A methionine in one of the target's loops, with an arginine on one side and a proline on the other, marked the site for this nanobody. The target was a GON domain-containing protein from unclassified Euryarchaeota, possibly just one domain of it. All structures and binding outcomes here were computed, not measured.

Target sequence: MRMSLKAVLDEREIDPVLAGVCGIYCGTCEVYRAWVAQDRERLLEIAGARGVPVDRVLCTGCRMPGNFCFVGACPIRSCAESKGLAFCADCPEFPCAKIERAVEVAPGRVAVVQNGSRIRAIGWYAWLREQDARWRCPACHAKVAARDAACRTCGTVLGIP

Starting nanobody: EVQLVESGGGLVQTGDSLRLSCAASGSTEDVFFYAWFRQAPGKQRELVARVTKRGKTLYADFAKVRFTISRDTAKQTVYLQMSSLRPEDTAVYYCAVVTLLGTYWGQGTQVTVSS

A model of the two together, with the target as the first chain:
């Protein structure tokens, strides 16, 4: 039986860990991608660029129990947990001062307000499917990181935002 | 709410295989993934492997070759097949279910690997 392209894409499973509590999409995070891939050379490059030991360049995802996060304790995650919220987008105060500050100071969080609005509108899993489709090389469909100038798989230059 | 019961631990020799089981009961509609963690004496609990409801897996580096996580969805059971066991695998192994609202833990099952 031959499935339509839409049906094939709809059947793919997106790792729910990629949907961060604050609205970050971890699928474009260089640290998370390197850790999941067990890419020690990439982790060494990141550690060198950030001026930290490589054993501090880890991110297991904020959904993992006892997660290790290279930025340390996250007050945004702690706040959501104390309120019993799966996403900050579910908080009546969203976007709160903590979120707005994170957008200002953390480059990986620049889109969390927009993401939170989208999560409210269509649900977190549908939003994840949009993110998975968005962050792919137009030529070879390999996953790309937000800061990639070119696809690391096929070399295609990416029209980055 | 989810309740978890692990089984299958025990004392084995280096090189042996062992299969851990974790029976989940209760509502699993909000489950992100099922996981096995382990905690050796004096160490922090660490991920061994996780699996999503549709079967996508992730393994810790030490587990990639020797361990396999799997699920039987009809029985709501999660397994950890461990092969080529070594003394450093000695730990309490915990089943976990990570849901939209938090994590549920089992009580743990002891695995001891003698040299």
């Amino acid at each position: 039986m031959r499935m339509s392209l839409k049906a094939v894409l709809d059947e793919r499973e997106i790792d729910p860990v990629l949907a961060g509590v604050c609205g970050i999409y971890c699928g474009t995070c260089e640290v998370y991608r390197a850790w999941v891939a067990q890419d020690r050379e990439r982790l060494l490059e990141i550690a060198g660029a950030r001026g930290v030991p490589v054993d501090r360049v880890l991110c297991t995802g904020c959904r993992m129990p006892g997660n290790f996060c290279f930025v340390g304790a996250c007050p945004i995650r702690s706040c959501a947990e104390s309120k019993g919220l799966a996403f900050c987008a579910d908080c009546p105060e969203f976007p709160c001062a903590k979120i707005e500050r994170a957008v200002e100071v953390a480059p990986g969080r620049v889109a969390v307000v927009q993401n939170g609005s989208r999560i409210r509108a269509i649900g977190w899993y549908a939003w994840l499917r949009e993110q998975d489709a968005r962050w792919r090389c137009p030529a070879c469909h390999a996953k790309v990181a937000a800061r990639d100038a070119a696809c690391r798989t096929c070399g295609t230059v990416l029209g980055i935002p | 709410e989810v309740q978890l019961v692990e089984s299958g631990g025990g004392l084995v020799q280096t090189g042996d295989s062992l299969r851990l089981s974790c029976a989940a009961s209760g509502s699993t509609e909000d489950v992100f993934f099922y996981a096995w963690f382990r905690q050796a004496p004096g160490k922090q609990r660490e991920l061994v492997a996780r699996v999503t409801k549709r079967g996508k897996t992730l393994y810790a580096d030490f587990a990639k070759v020797r361990f396999t996580i799997s699920r039987d969805t009809a029985k709501q059971t999660v397994y950890l097949q461990m092969s080529s066991l070594r003394p450093e695998d000695t730990a309490v192994y915990y089943c976990a279910v990570v849901t939209l609202l938090g994590t549920y833990w089992g009580q743990g099952t002891q695995v001891t690997v003698s040299s």

Numbering runs sequentially along each chain, not by an antibody scheme. Every replacement was made in the binder, on the baseline, meaning the best design up to that point.

## Trial 1: F33W

F33, in CDR1, lay against the target's V17 and M64. With F33W in the binder, predicted affinity held about level. The tryptophan kept those contacts and hydrogen-bonded to target D15, while binder F32 and R50 lost packing on target R63 and M64, respectively. Gains and losses may have cancelled. The baseline stayed.

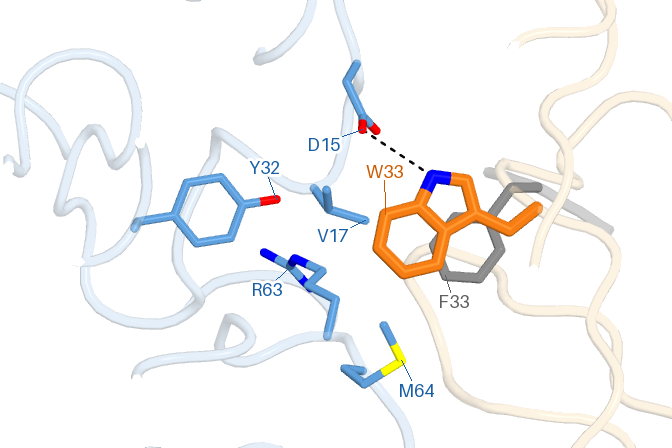
F33W near target D15, V17 and M64, with the old side chain gray, the new one orange and target residues blue. Only one of the repeated predictions is pictured each time, with dashes for its possible hydrogen bonds; some don't hold up in repeat predictions, and the text doesn't count them.

## Trial 2: F33N

F33N replaced the same ring, which touched target V17 and M64. The resulting nanobody was a far tighter predicted binder and became the baseline. N33 hydrogen-bonded to target D15 and still touched M64, while binder F32 reached V17 and V98 reached M64. Tryptophan had also bonded to D15, so the advantage probably involved the room a smaller residue left its neighbours.

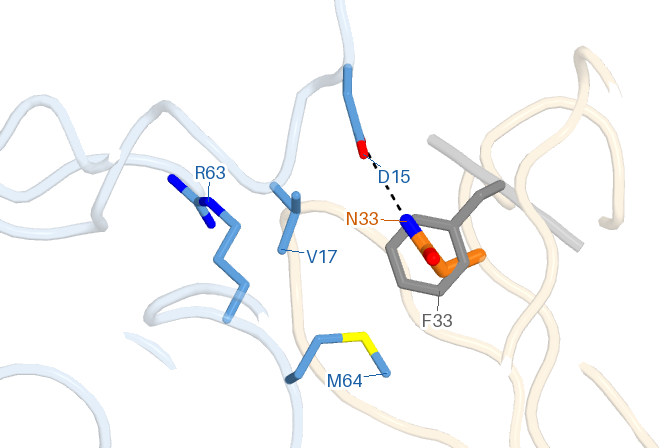
F33N with target D15, V17, R63 and M64.

## Trial 3: V98M

V98, in CDR3, rested on target R63 and M64. One would expect the V98M variant to bind about as tightly as the baseline. Methionine kept M64 but lost R63, and other contacts were reshuffled, so the longer chain apparently added nothing overall. Valine stayed.

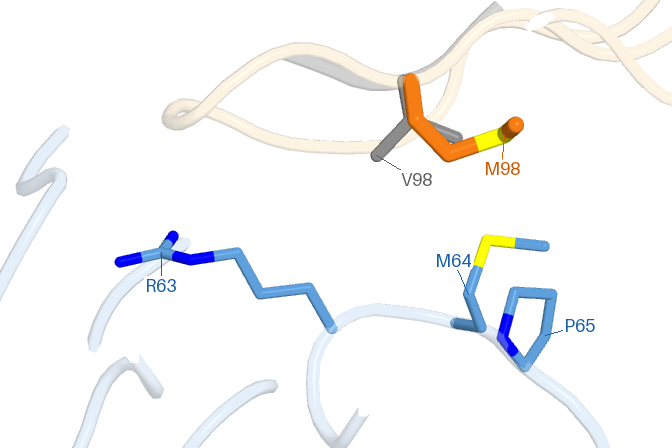
V98M with target R63, M64 and P65.

## Trial 4: R54N and T103N

R54, in CDR2, leaned on target E13, and T103, in CDR3, on target P65. With R54N and T103N together, predicted affinity rose, and both were kept. N54 only grazed the target. N103 retained P65 and hydrogen-bonded to target R77 and the backbone of R63. An amide can both donate and accept hydrogen bonds, making N103 the likelier contributor, though it was not tested alone.

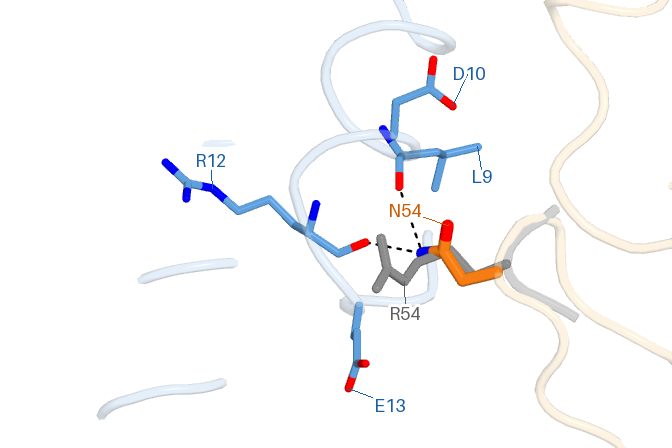
R54N with target L9, D10, R12 and E13.

## Trial 5: F32G and N54G

F32, in CDR1, covered target P16 and V17, while N54 brushed target D10, R12 and E13. Combining F32G and N54G gave a far looser predicted binder, which was dropped. G32 hardly reached the target, G54 made no steady contact, and binder N103 lost its bond to target R77. Uncovering the nonpolar patch was a plausible cause, although either glycine could also have loosened its loop.

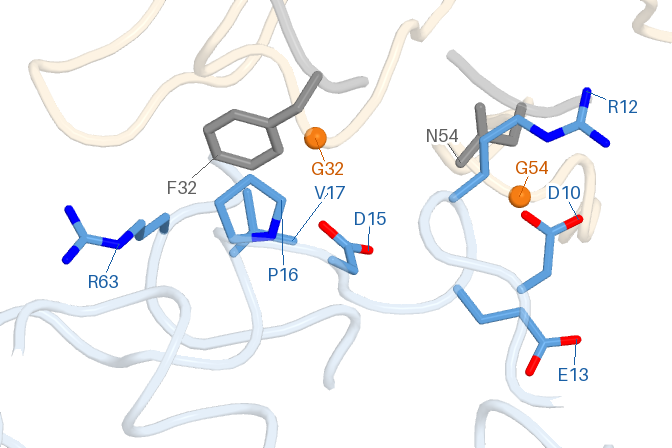
F32G and N54G with target residues including R12, E13, P16 and V17.

## Trial 6: L58N and G102R

L58, in CDR2, sat against target W35 and V36, and G102, in CDR3, grazed target E81. One would expect the variant with L58N and G102R to bind more tightly, and it became the baseline. N58 hydrogen-bonded to the backbone of W35 and V36, which a leucine side chain cannot do, and R102 formed a salt bridge with E81. The pose shifted, bringing binder A35 onto target M64 and L47 onto T60, while N33 and R50 lost their bonds to target D15. Either replacement could have driven the gain.

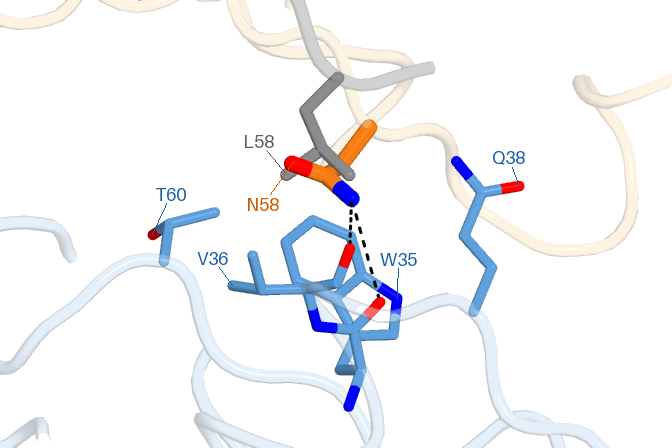
L58N with target W35, V36, Q38 and T60.

## Trial 7: N54I

N54 now hydrogen-bonded to the backbone of target R12. With N54I, modelled affinity was essentially unchanged. Isoleucine gave up that bond but lay against target E13 and D15, and binder T52 bonded to D15, perhaps in compensation. The baseline stayed.

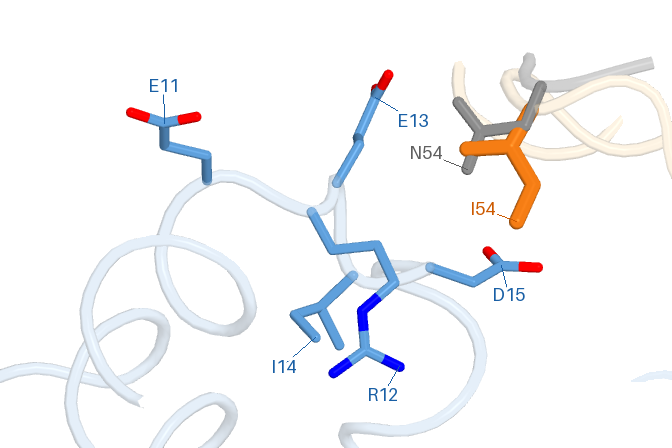
N54I with target residues including R12, E13 and D15.

## Trial 8: E29I and R50K

E29, in CDR1, had no steady target contact, whereas R50, in CDR2, lay against target W35 and T60. E29I with R50K gave a far looser predicted binder and was discarded. The variant could not be placed reliably on the target, so no contacts explained the result. Lysine lacks arginine's flat, stackable end, which may have mattered, but E29I could not be ruled out.

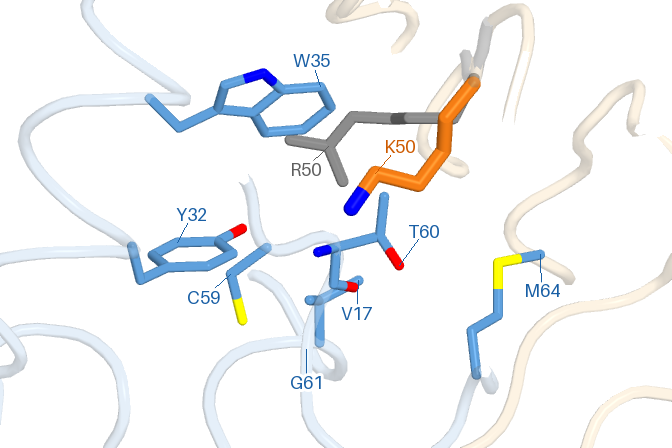
R50K, laid onto the earlier design's pose, with target residues including W35, T60 and M64.

## Trial 9: F32Y and N54R

F32 touched target P16, V17 and R63, and N54 bonded to the backbone of target R12. One would expect F32Y with N54R to bind about as well as the baseline. Binder Y32 packed only on P16, R54 kept the backbone bond, and N33 regained its bond to target D15. Retaining a ring may have been enough at position 32. Neither replacement was kept.

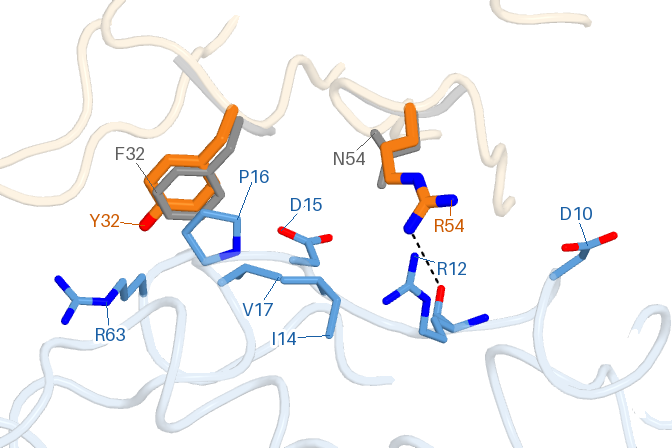
F32Y and N54R with target residues including R12, P16, V17 and R63.

## Trial 10: N54R

N54R alone replaced the asparagine bonded to target R12. Predicted affinity held, and the baseline stayed. Arginine preserved the backbone bond and added packing on target E13. This tolerance suggested that N103 had mattered more in trial 4, although the pose had since changed.

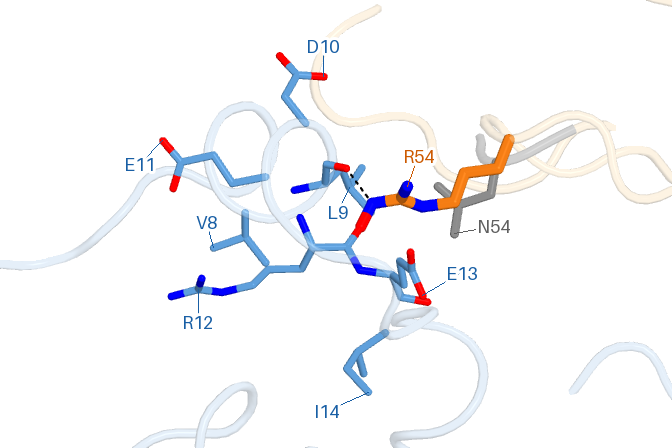
N54R with target residues including D10, R12 and E13.

## Trial 11: Y59F

Y59, in CDR2, only brushed target W35. Y59F gave about as tight a predicted binder as the baseline and was not adopted. F59 hydrogen-bonded to W35 through its own backbone, and the tyrosine hydroxyl appeared dispensable.

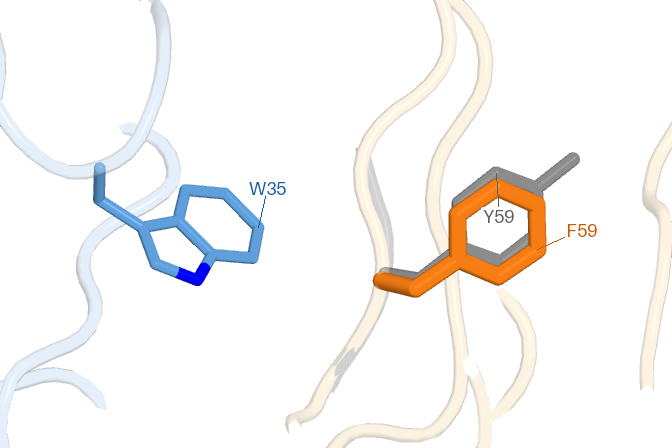
Y59F with target W35.

## Trial 12: N33H and V98I

N33 touched target V17, and V98 touched target R63 and M64. One would expect N33H with V98I to bind far more weakly, so both were dropped. H33 hydrogen-bonded to target D15 and I98 additionally reached P65, but the pose shifted. Binder F32, A35 and L47 lost target V17, M64 and T60, respectively. Added bulk at either position may have disturbed the fit.

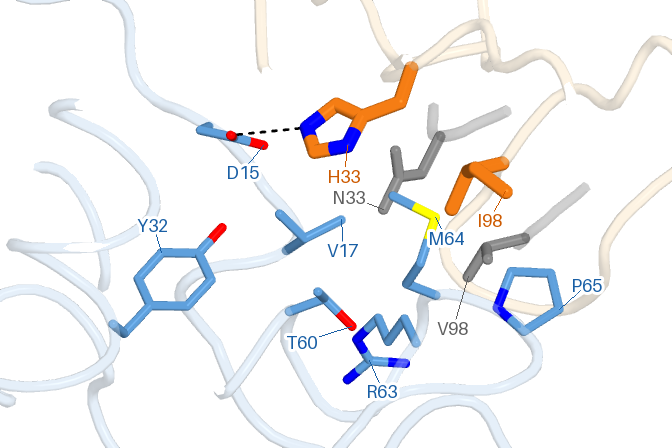
N33H and V98I with target residues including D15, V17, R63, M64 and P65.

## Trial 13: T57E

T57, in CDR2, grazed target Q38. With T57E, computed affinity stayed about the same. The glutamate found no steady partner, so its charge probably mattered little. Threonine remained.

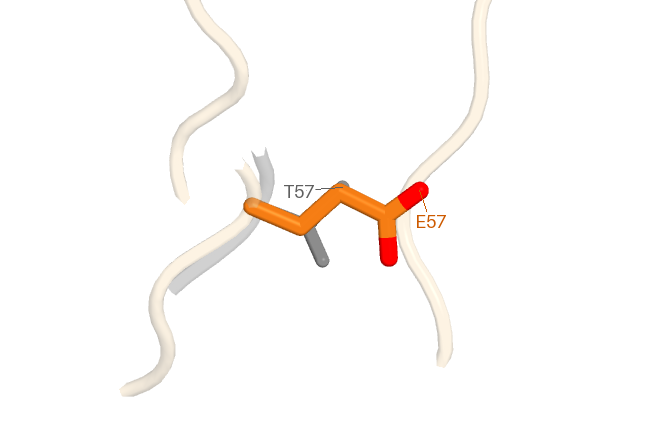
T57E, with no target residue close enough to be drawn.

## Trial 14: N54R and R102Y

N54 bonded to the backbone of target R12, and R102 formed a salt bridge with target E81. N54R with R102Y gave a predicted binder on a par with the baseline, which stayed. R54 formed a salt bridge with target E13, while Y102 simply packed on E81. Positive charge at 102 therefore seemed optional, unless the new bridge made up for its loss.

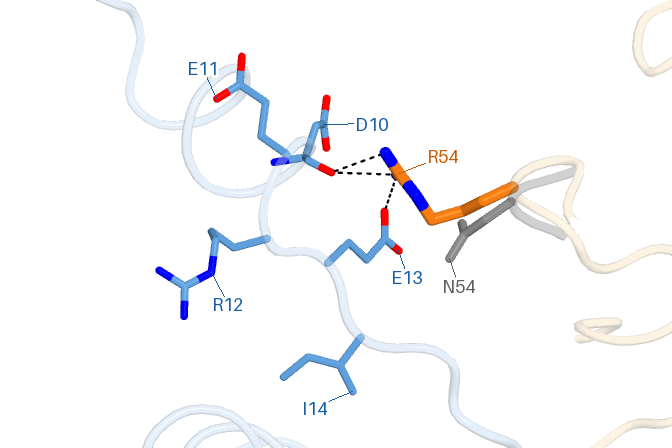
N54R with target residues including R12 and E13.

## Trial 15: T52G and A96G

T52, in CDR2, brushed target D15, and A96, in CDR3, brushed target M64. One would expect T52G with A96G to bind more weakly, and the pair was not kept. Neither glycine made steady contact. Binder R50 regained its salt bridge with D15, but N33, A35 and L47 lost target V17, M64 and T60, respectively. The removed side chains may have supported the binding surface.

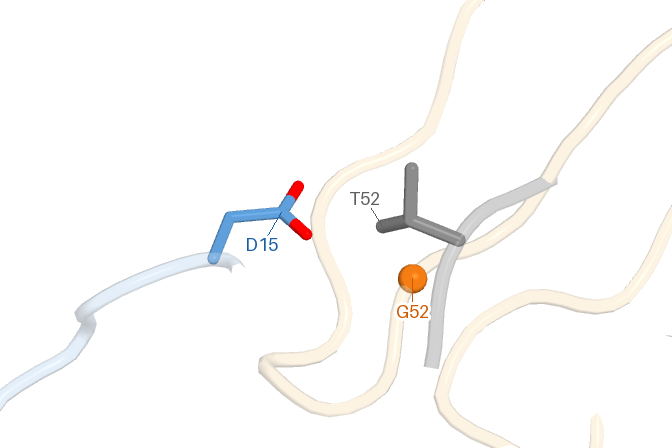
T52G with target D15.

## What the target wanted

The best design came from trial 6 and carried F33N, R54N, L58N, G102R and T103N. It was predicted to bind far more tightly than the starting nanobody, with a confidently modelled interface.

Final nanobody: EVQLVESGGGLVQTGDSLRLSCAASGSTEDVFNYAWFRQAPGKQRELVARVTKNGKTNYADFAKVRFTISRDTAKQTVYLQMSSLRPEDTAVYYCAVVTLLRNYWGQGTQVTVSS

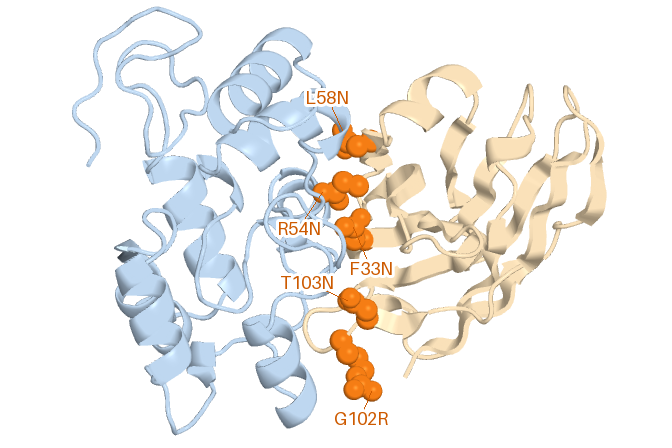
The final complex, with the target pale blue, the binder pale orange and side chains that differ from the start as orange spheres.

The predictions favored nonpolar cover for the target's loop: binder A35, F37 and V98 around M64, and framework W105 on P65. They also favored an aromatic ring at binder position 32, over target P16, with a small asparagine beside it at 33. Nearer the target's helix, binder L47 and R50 packed on W35 and T60.

Asparagines at binder positions 58 and 103, each introduced with a second replacement, suited the target backbone at W35, V36 and R63. Target R77 bonded to binder N103 and to the CDR3 backbone from T99 to L101, while L100 covered target F87 and W124.

Binder position 54 accepted asparagine, isoleucine or arginine, and positions 57, 59 and 102 tolerated the alternatives tried. Bonding to target D15 was no reliable guide, since it appeared in better, level and worse variants. The predictions argued against glycine pairs at 32 and 54 or at 52 and 96, against added bulk at 33 and 98 together, and against E29I with R50K, without showing which member of each pair was responsible.